# Side-chain replacements in a minibinder for ATP synthase subunit delta

The target was ATP synthase subunit delta from Gammaproteobacteria.

Target sequence: MAELKTVARPYAKAAFEVARDSGQVAEWANMLSVLASATSESKLETALQNPAFSAQEKATALAEVCNEVVTDQGKAYLLNLAENKRLTLLPVISELFEEFKLNYEKAVDVTVTSAFALSTEQEQSLSASLSTKLDRQVNLVSDVDAALIGGVVIRTGDLIIDGSVRGKLAKLAEAINS

Starting binder sequence: SPAAARAAARLIYRLLQRYLRGKARRSGDRREVRRAREMLREIRRIFERVQDGTMTPSDGMDEMLAVLR

Structure prediction before any mutation:
């Protein structure tokens, strides 16, 4: 069972990244859940692994049985699984996708750009402070931009907080010229 | 679950249907074409019994796969 998750994890991660990047995580979760149910019967393993059936035949049949939820991206995903003999992993893939979805919903990605590289202690302190303020687990990505002169720019989602010296000087210049 | 078993039987039926129809189309041997068409009729009869409840989805899956032997 741990070996099945190891083989299935790259497929689940790929599906999750496609879903996340297109804003369709809920739709993909539902599609994978229905596909997992359709393929969970042990007697199907023999049929889905039978080399007499082509990958196209297997993928098309499965997409047709589940046609209410299977998208064009889902059809391509099913064909890829079938070509690699992984259709029987769909129940495990769905389980792993739900784990990725849960972790994604609990965590926020935060990008911190600073004029000078942050120490490990500075990163940990900033991450902890942001986690408390946001009431979320923080995935901190650190970057360096000497043009900031000092301070930091923090980005999370569409929100940008510019606490850099460059930003403060720009605001001052704007105020003087107004 | 009963819904999952019914979905699995339908999947096996559609898979066998596509396989046997393709085999019949590609074969140049009349005996092979006739045998494929006989198999198609048999899997349809089995699946109809699953749909009307006179055969369990589990037994239907076994019977349909056995047709290929």
């Amino acid at each position: 069972m741990a070996e099945l998750k190891t083989v299935a994890r790259p497929y689940a991660k790929a599906a999750f990244e496609v879903a996340r990047d297109s804003g369709q995580v809920a739709e993909w979760a539902n599609m994978l859940s229905v596909l997992a149910s359709a393929t969970s019967e042990s007697k199907l393993e023999t049929a889905l692994q039978n080399p007499a059936f082509s990958a196209q035949e297997k993928a098309t049949a499965l997409a047709e049985v589940c046609n209410e939820v299977v998208t064009d991206q889902g059809k391509a995903y099913l064909l890829n699984l079938a070509e690699n003999k992984r259709l029987t992993l769909l129940p495990v893939i769905s389980e792993l996708f739900e784990e990725f979805k849960l972790n994604y919903e609990k965590a926020v990605d935060v990008t911190v750009t600073s004029a000078f590289a942050l120490s490990t202690e500075q990163e940990q302190s900033l991450s902890a402070s942001l986690s408390t303020k946001l009431d979320r687990q923080v995935n901190l990505v650190s970057d360096v931009d000497a043009a900031l002169i000092g301070g930091v720019v923090i980005r999370t989602g569409d929100l940008i907080i510019d606490g850099s010296v460059r930003g403060k000087l720009a605001k001052l210049a704007e105020a003087i010229n107004s | 679950s009963p819904a999952a078993a019914r979905a699995a039987a339908r999947l096996i039926y559609r898979l066998l249907q596509r396989y046997l129809r393709g085999k019949a189309r590609r074969s140049g041997d009349r005996r092979e074409v006739r045998r494929a068409r006989e198999m198609l009729r048999e899997i349809r009869r089995i699946f109809e019994r699953v749909q009307d409840g006179t055969m369990t989805p589990s037994d239907g899956m076994d019977e349909m796969l056995a047709v290929l032997r």

All complex structures were predicted, and effects on binding were computed from their interfaces rather than measured.

## Trial 1: R14L

R14L replaced an arginine in binder helix 1 that rested against target Val65. Predicted binding was unchanged, and the starting design remained the reference. Leu14 contacted target Glu64 instead, while binder Arg10 gained a hydrogen bond to the target's Val65 backbone and binder Leu15 lost target Glu57. These shifts may have offset one another.

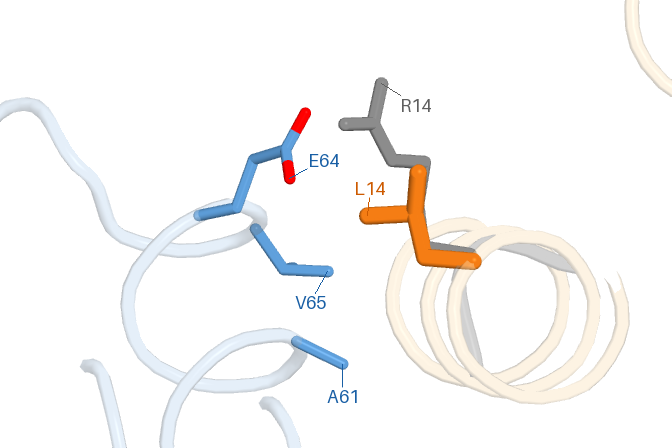
R14L near target Ala61, Glu64 and Val65, with the old side chain gray, the new one orange and target residues blue. These views use one predicted model apiece and draw its polar contacts as dashes; the discussion ignores those that don't recur across predictions.

## Trial 2: R18K and S58Y

Binder Arg18 touched target Thr60 and formed a salt bridge with Glu64, while Ser58, in binder helix 3, hydrogen-bonded to target Lys43. With R18K and S58Y together, the design scored below the reference and was dropped. It could not be placed reliably on the target. Lysine's shorter reach or tyrosine's bulk may have disrupted these polar contacts.

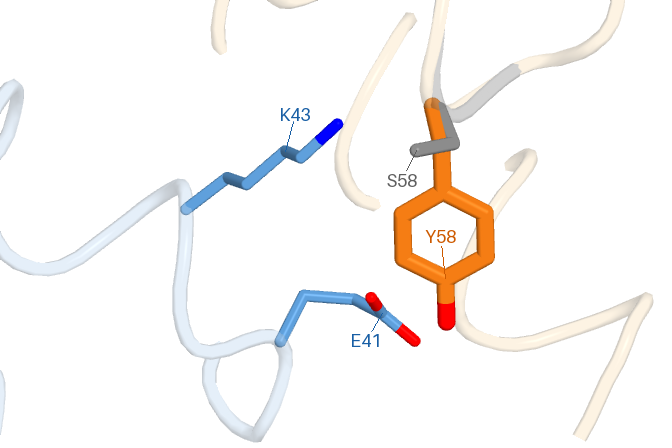
S58Y, superimposed on the reference pose, near target Glu41 and Lys43.

## Trial 3: L65R

Leu65, in binder helix 3, only grazed target Lys43 and Ala47. L65R was predicted to impair binding and was not kept. The binding geometry became uncertain, perhaps because a positive charge was poorly suited to a site between a lysine and a nonpolar alanine.

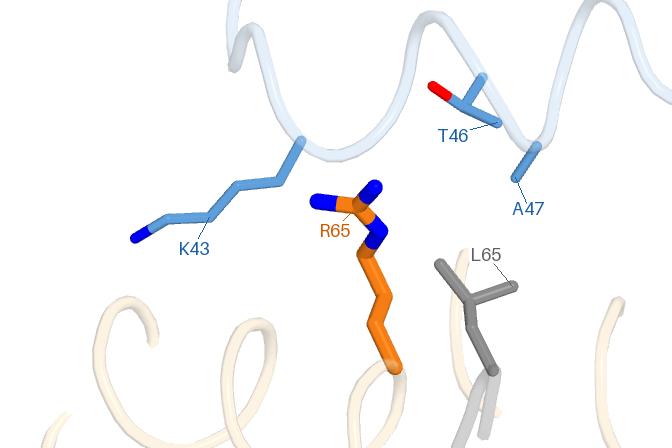
L65R near target Lys43, Thr46 and Ala47.

## Trial 4: A5K and L15Y

In binder helix 1, Ala5 lightly touched target Glu41, and Leu15 lay against target Phe53, Glu57 and Lys58. Combining A5K and L15Y greatly reduced predicted binding, so the reference stood. No dependable arrangement of the complex emerged. Tyrosine may have been too large for the leucine's site, although the lysine could also have contributed.

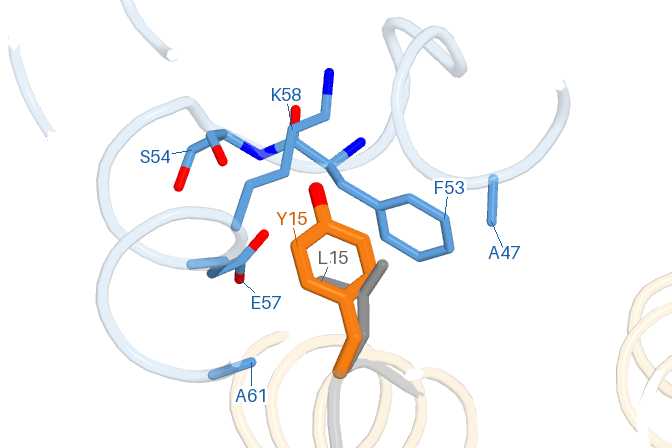
L15Y, superimposed on the reference pose, among target Ala47, Phe53, Glu57, Lys58 and Ala61.

## Trial 5: R10K

R10K exchanged one positive side chain for another in binder helix 1, where Arg10 contacted target Val65. The variant scored above the reference and took its place. Lys10 also lay against Val65, so the contacts did not explain the gain.

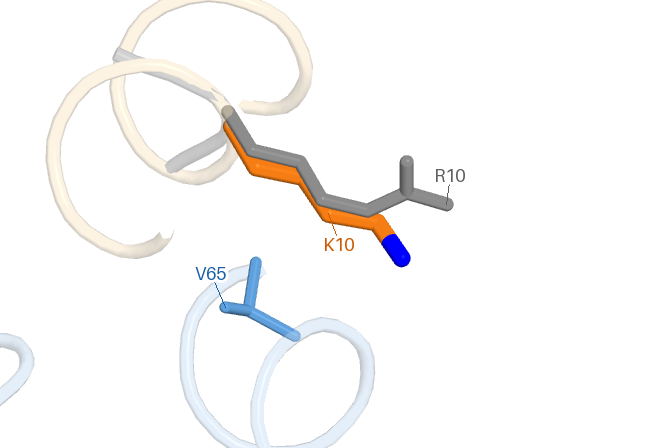
R10K beside target Val65.

## Trial 6: A8Y and R18Q

Binder Ala8 sat against target Glu41 and Leu44, and binder Arg18 paired with target Glu64. The design carrying A8Y and R18Q scored far below the reference and was discarded. Its position on the target was unresolved. A tyrosine ring may have crowded the close approach that alanine allowed, but the simultaneous loss of arginine's charge left the cause open.

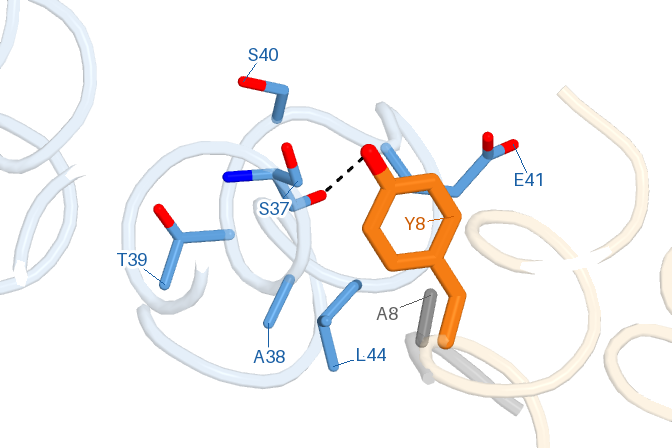
A8Y near target Ser37, Ala38, Glu41 and Leu44.

## Trial 7: L65M

L65M replaced binder Leu65, whose only contact in the reference was a glancing one with target Lys43. Predicted binding improved greatly, and this design became the reference. Met65 settled against target Ala47 and Phe53, and binder Arg14 gained contact with target Ala61. The longer, unbranched methionine probably reached this nonpolar patch better than leucine, without bringing arginine's charge.

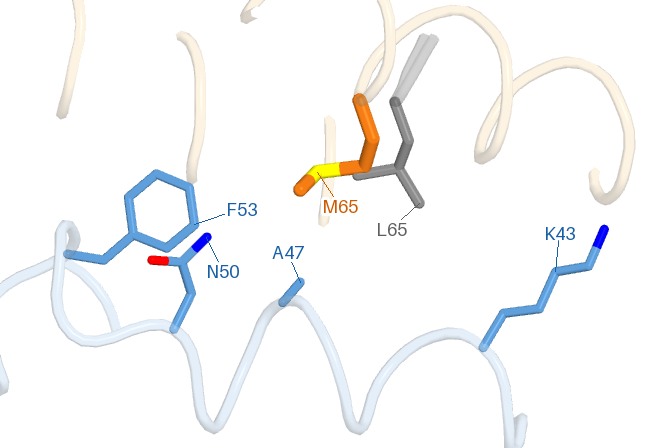
L65M near target Lys43, Ala47, Asn50 and Phe53.

## Trial 8: I12M

Ile12, in binder helix 1, leaned on target Leu44. I12M was predicted to impair binding severely and was not retained. Met12 still touched Leu44, and binder Leu15 and Met61 picked up target Ala47 and Glu41, respectively. However, binder Met65 lost target Ala47 and Phe53, and binder Arg14 lost target Ala61. The change in shape apparently undid the neighboring packing gained with L65M.

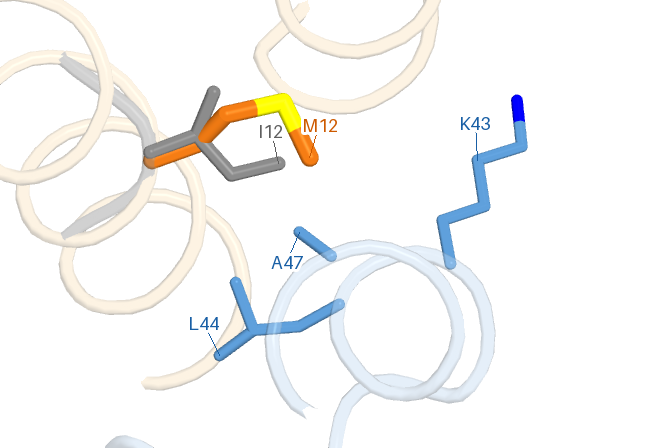
I12M near target Lys43, Leu44 and Ala47.

## Trial 9: A5D and L16M

Binder Ala5 lay at the margin of target Glu41, and binder Leu16 contacted target Phe53. A5D with L16M reduced predicted binding, leaving the reference in place. Met16 preserved the Phe53 contact and other binder residues gained packing, but Asp5 put a negative charge close to Glu41. Repulsion was a plausible cause, though neither replacement was tested alone.

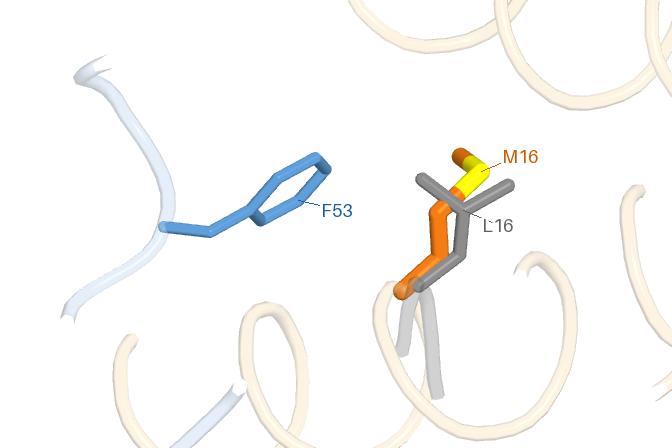
L16M beside target Phe53.

## Trial 10: M65Q

M65Q put a polar side chain of similar length where binder Met65 met target Ala47 and Phe53. The design scored far below the reference, and methionine was kept. Gln65 merely brushed target Lys43 and Ala47, and binder Arg14 lost target Ala61. Alongside the arginine result, this suggested that the site needed nonpolar character as well as reach.

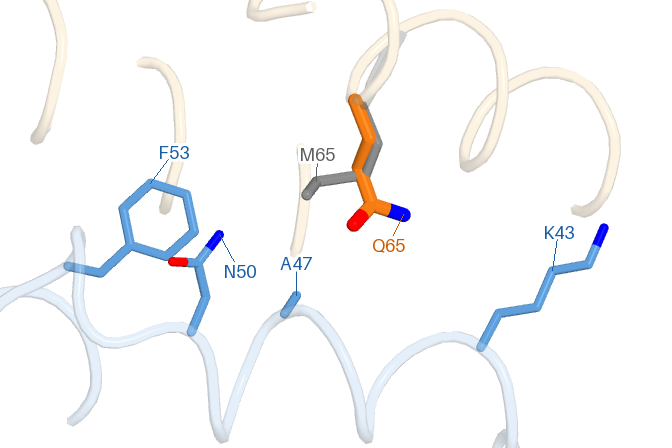
M65Q near target Lys43, Ala47, Asn50 and Phe53.

## Trial 11: L11A and R14L

Binder Leu11 contacted target Leu44, Ala61, Leu62 and Val65, and binder Arg14 touched target Ala61 and Val65. Together, L11A and R14L were predicted to improve binding, and both entered the new reference.

Ala11 retained only Leu44, whereas Leu14 spanned Ala61, Glu64 and Val65. Binder Ala4 and Ala8 gained target Ser37 and Ala38, respectively, while binder Arg18, Tyr19 and Met65 lost target Ala61, Ala52 and Ala47. The smaller residue at position 11 may have let helix 1 settle differently, with Leu14 covering nearby nonpolar surface. R14L had been neutral in the starting design, but L11A was never tested alone, so neither could be credited separately.

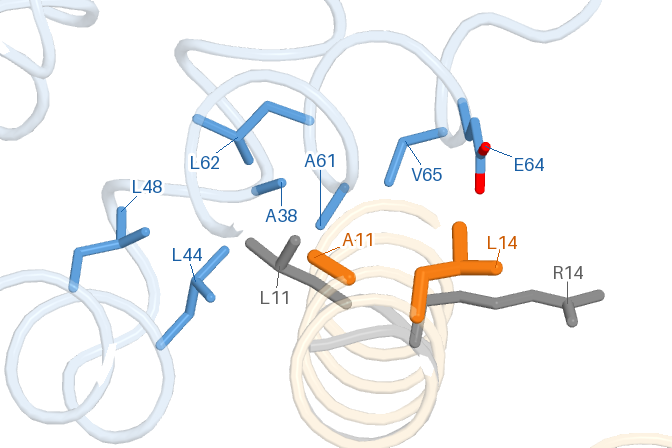
L11A and R14L near target Leu44, Ala61, Leu62, Glu64 and Val65.

## Trial 12: Y19H

Tyr19, in binder helix 1, lay against target Phe53 and Glu57. Y19H left predicted binding essentially unchanged and was not adopted. His19 kept both contacts and hydrogen-bonded to Glu57, suggesting that either ring could serve here and that the added bond offered little net benefit.

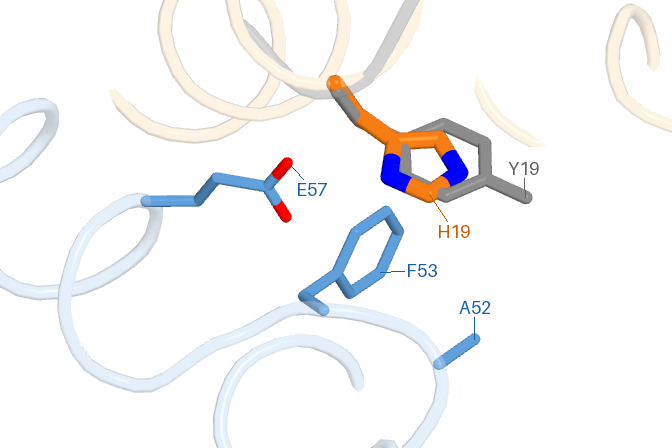
Y19H near target Ala52, Phe53 and Glu57.

## Trial 13: A7M

A7M enlarged a residue in binder helix 1 that just reached target Ala38 and Val65. The variant scored level with the reference, which was retained. Met7 extended to target Val34, but binder Ala8 lost target Ala38, so one nonpolar contact may simply have been traded for another.

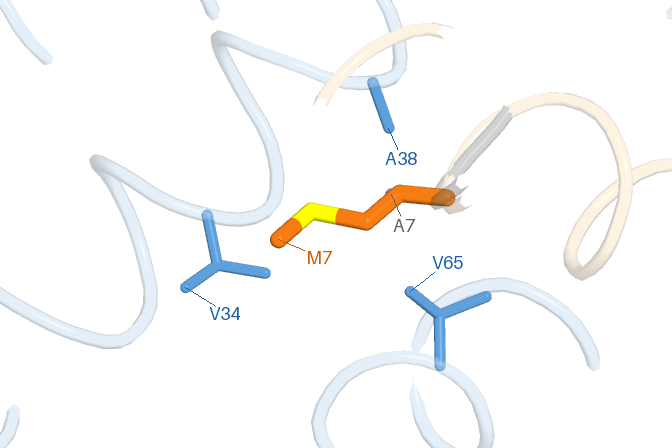
A7M near target Val34, Ala38 and Val65.

## Trial 14: L15I

L15I altered the branching of binder Leu15, which contacted target Phe53, Glu57 and Lys58. Predicted binding was about the same, and leucine stayed. Ile15 kept Phe53 and Lys58 and exchanged Glu57 for Ala61, while binder Leu14 lost target Val65. The site appeared to accept either aliphatic side chain of this size.

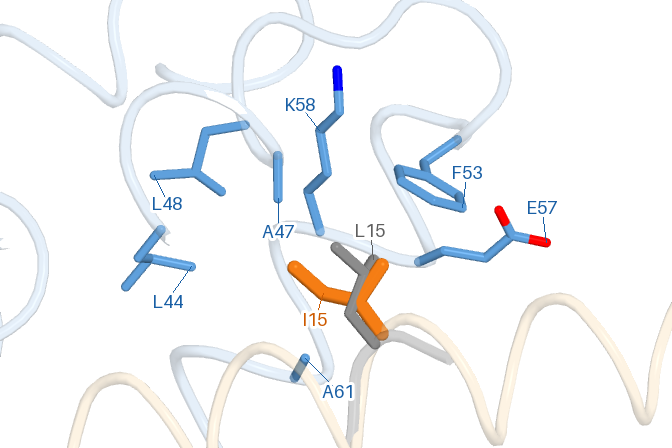
L15I among target Leu44, Ala47, Phe53, Glu57, Lys58 and Ala61.

## Trial 15: Q17R

Gln17, in binder helix 1, had no consistent contact with the target. Q17R scored similarly to the reference and was not carried forward. Arg17 only skimmed target Glu64, probably too loosely for the opposite charges to help.

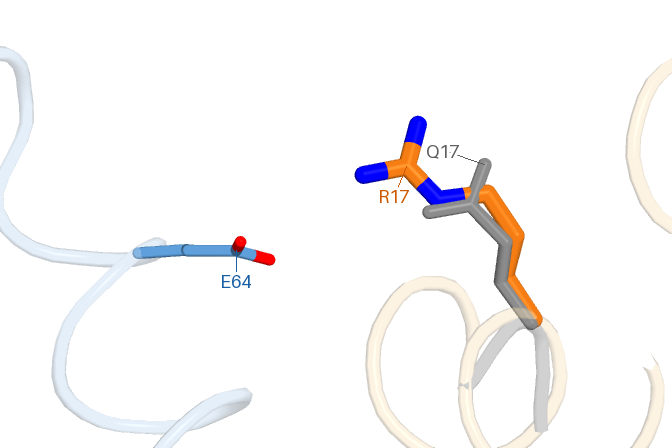
Q17R near target Glu64.

## Trial 16: R18N

R18N shortened and neutralized binder Arg18, which touched target Thr60 and formed the salt bridge with Glu64. Predicted binding was little changed, so the reference stood. Asn18 instead contacted target Glu57 and hydrogen-bonded to its backbone, possibly compensating for the lost bridge. The bridge thus appeared dispensable here, which argued against blaming position 18 alone for the losses in trials 2 and 6.

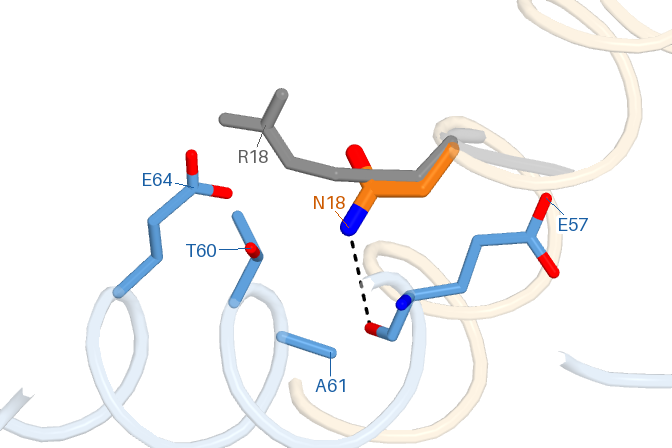
R18N near target Glu57, Thr60, Ala61 and Glu64.

## Final design and target preferences

The best design, from trial 11, carried R10K, L11A, R14L and L65M. It scored far above the starting design, and its interface was predicted with confidence.

Final binder sequence: SPAAARAAAKAIYLLLQRYLRGKARRSGDRREVRRAREMLREIRRIFERVQDGTMTPSDGMDEMMAVLR

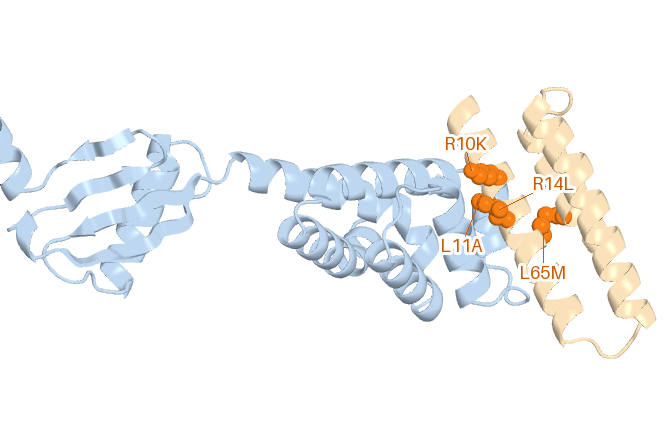
The final complex, with the target pale blue, the binder pale orange and side chains that differ from the start as orange spheres.

The predictions favored a largely nonpolar face on binder helix 1. Ala8, Ala11 and Ile12 covered target Leu44, Leu14 covered target Ala61 and Val65, and Leu15, Leu16 and Tyr19 gathered around target Phe53. Alanine at 11 was favored in combination with leucine at 14. Position 15 accepted leucine or isoleucine, and position 19 tyrosine or histidine. At position 10, lysine was preferred to arginine and ultimately hydrogen-bonded to target Asn67, while position 18 accepted arginine or asparagine.

On binder helix 3, Ser58, Met61 and Asp62 engaged target Lys43 through hydrogen bonds, packing and a salt bridge, and Leu68 touched target Phe53, although none was varied alone. Methionine at 65 gave the only large single-step gain, even though its direct contacts diminished afterward.

The predictions disfavored arginine or glutamine at binder position 65 and methionine at 12. More tentatively, because the evidence came from paired replacements, they argued against tyrosine at 8, 15 or 58 and against an acidic residue at 5, next to target Glu41.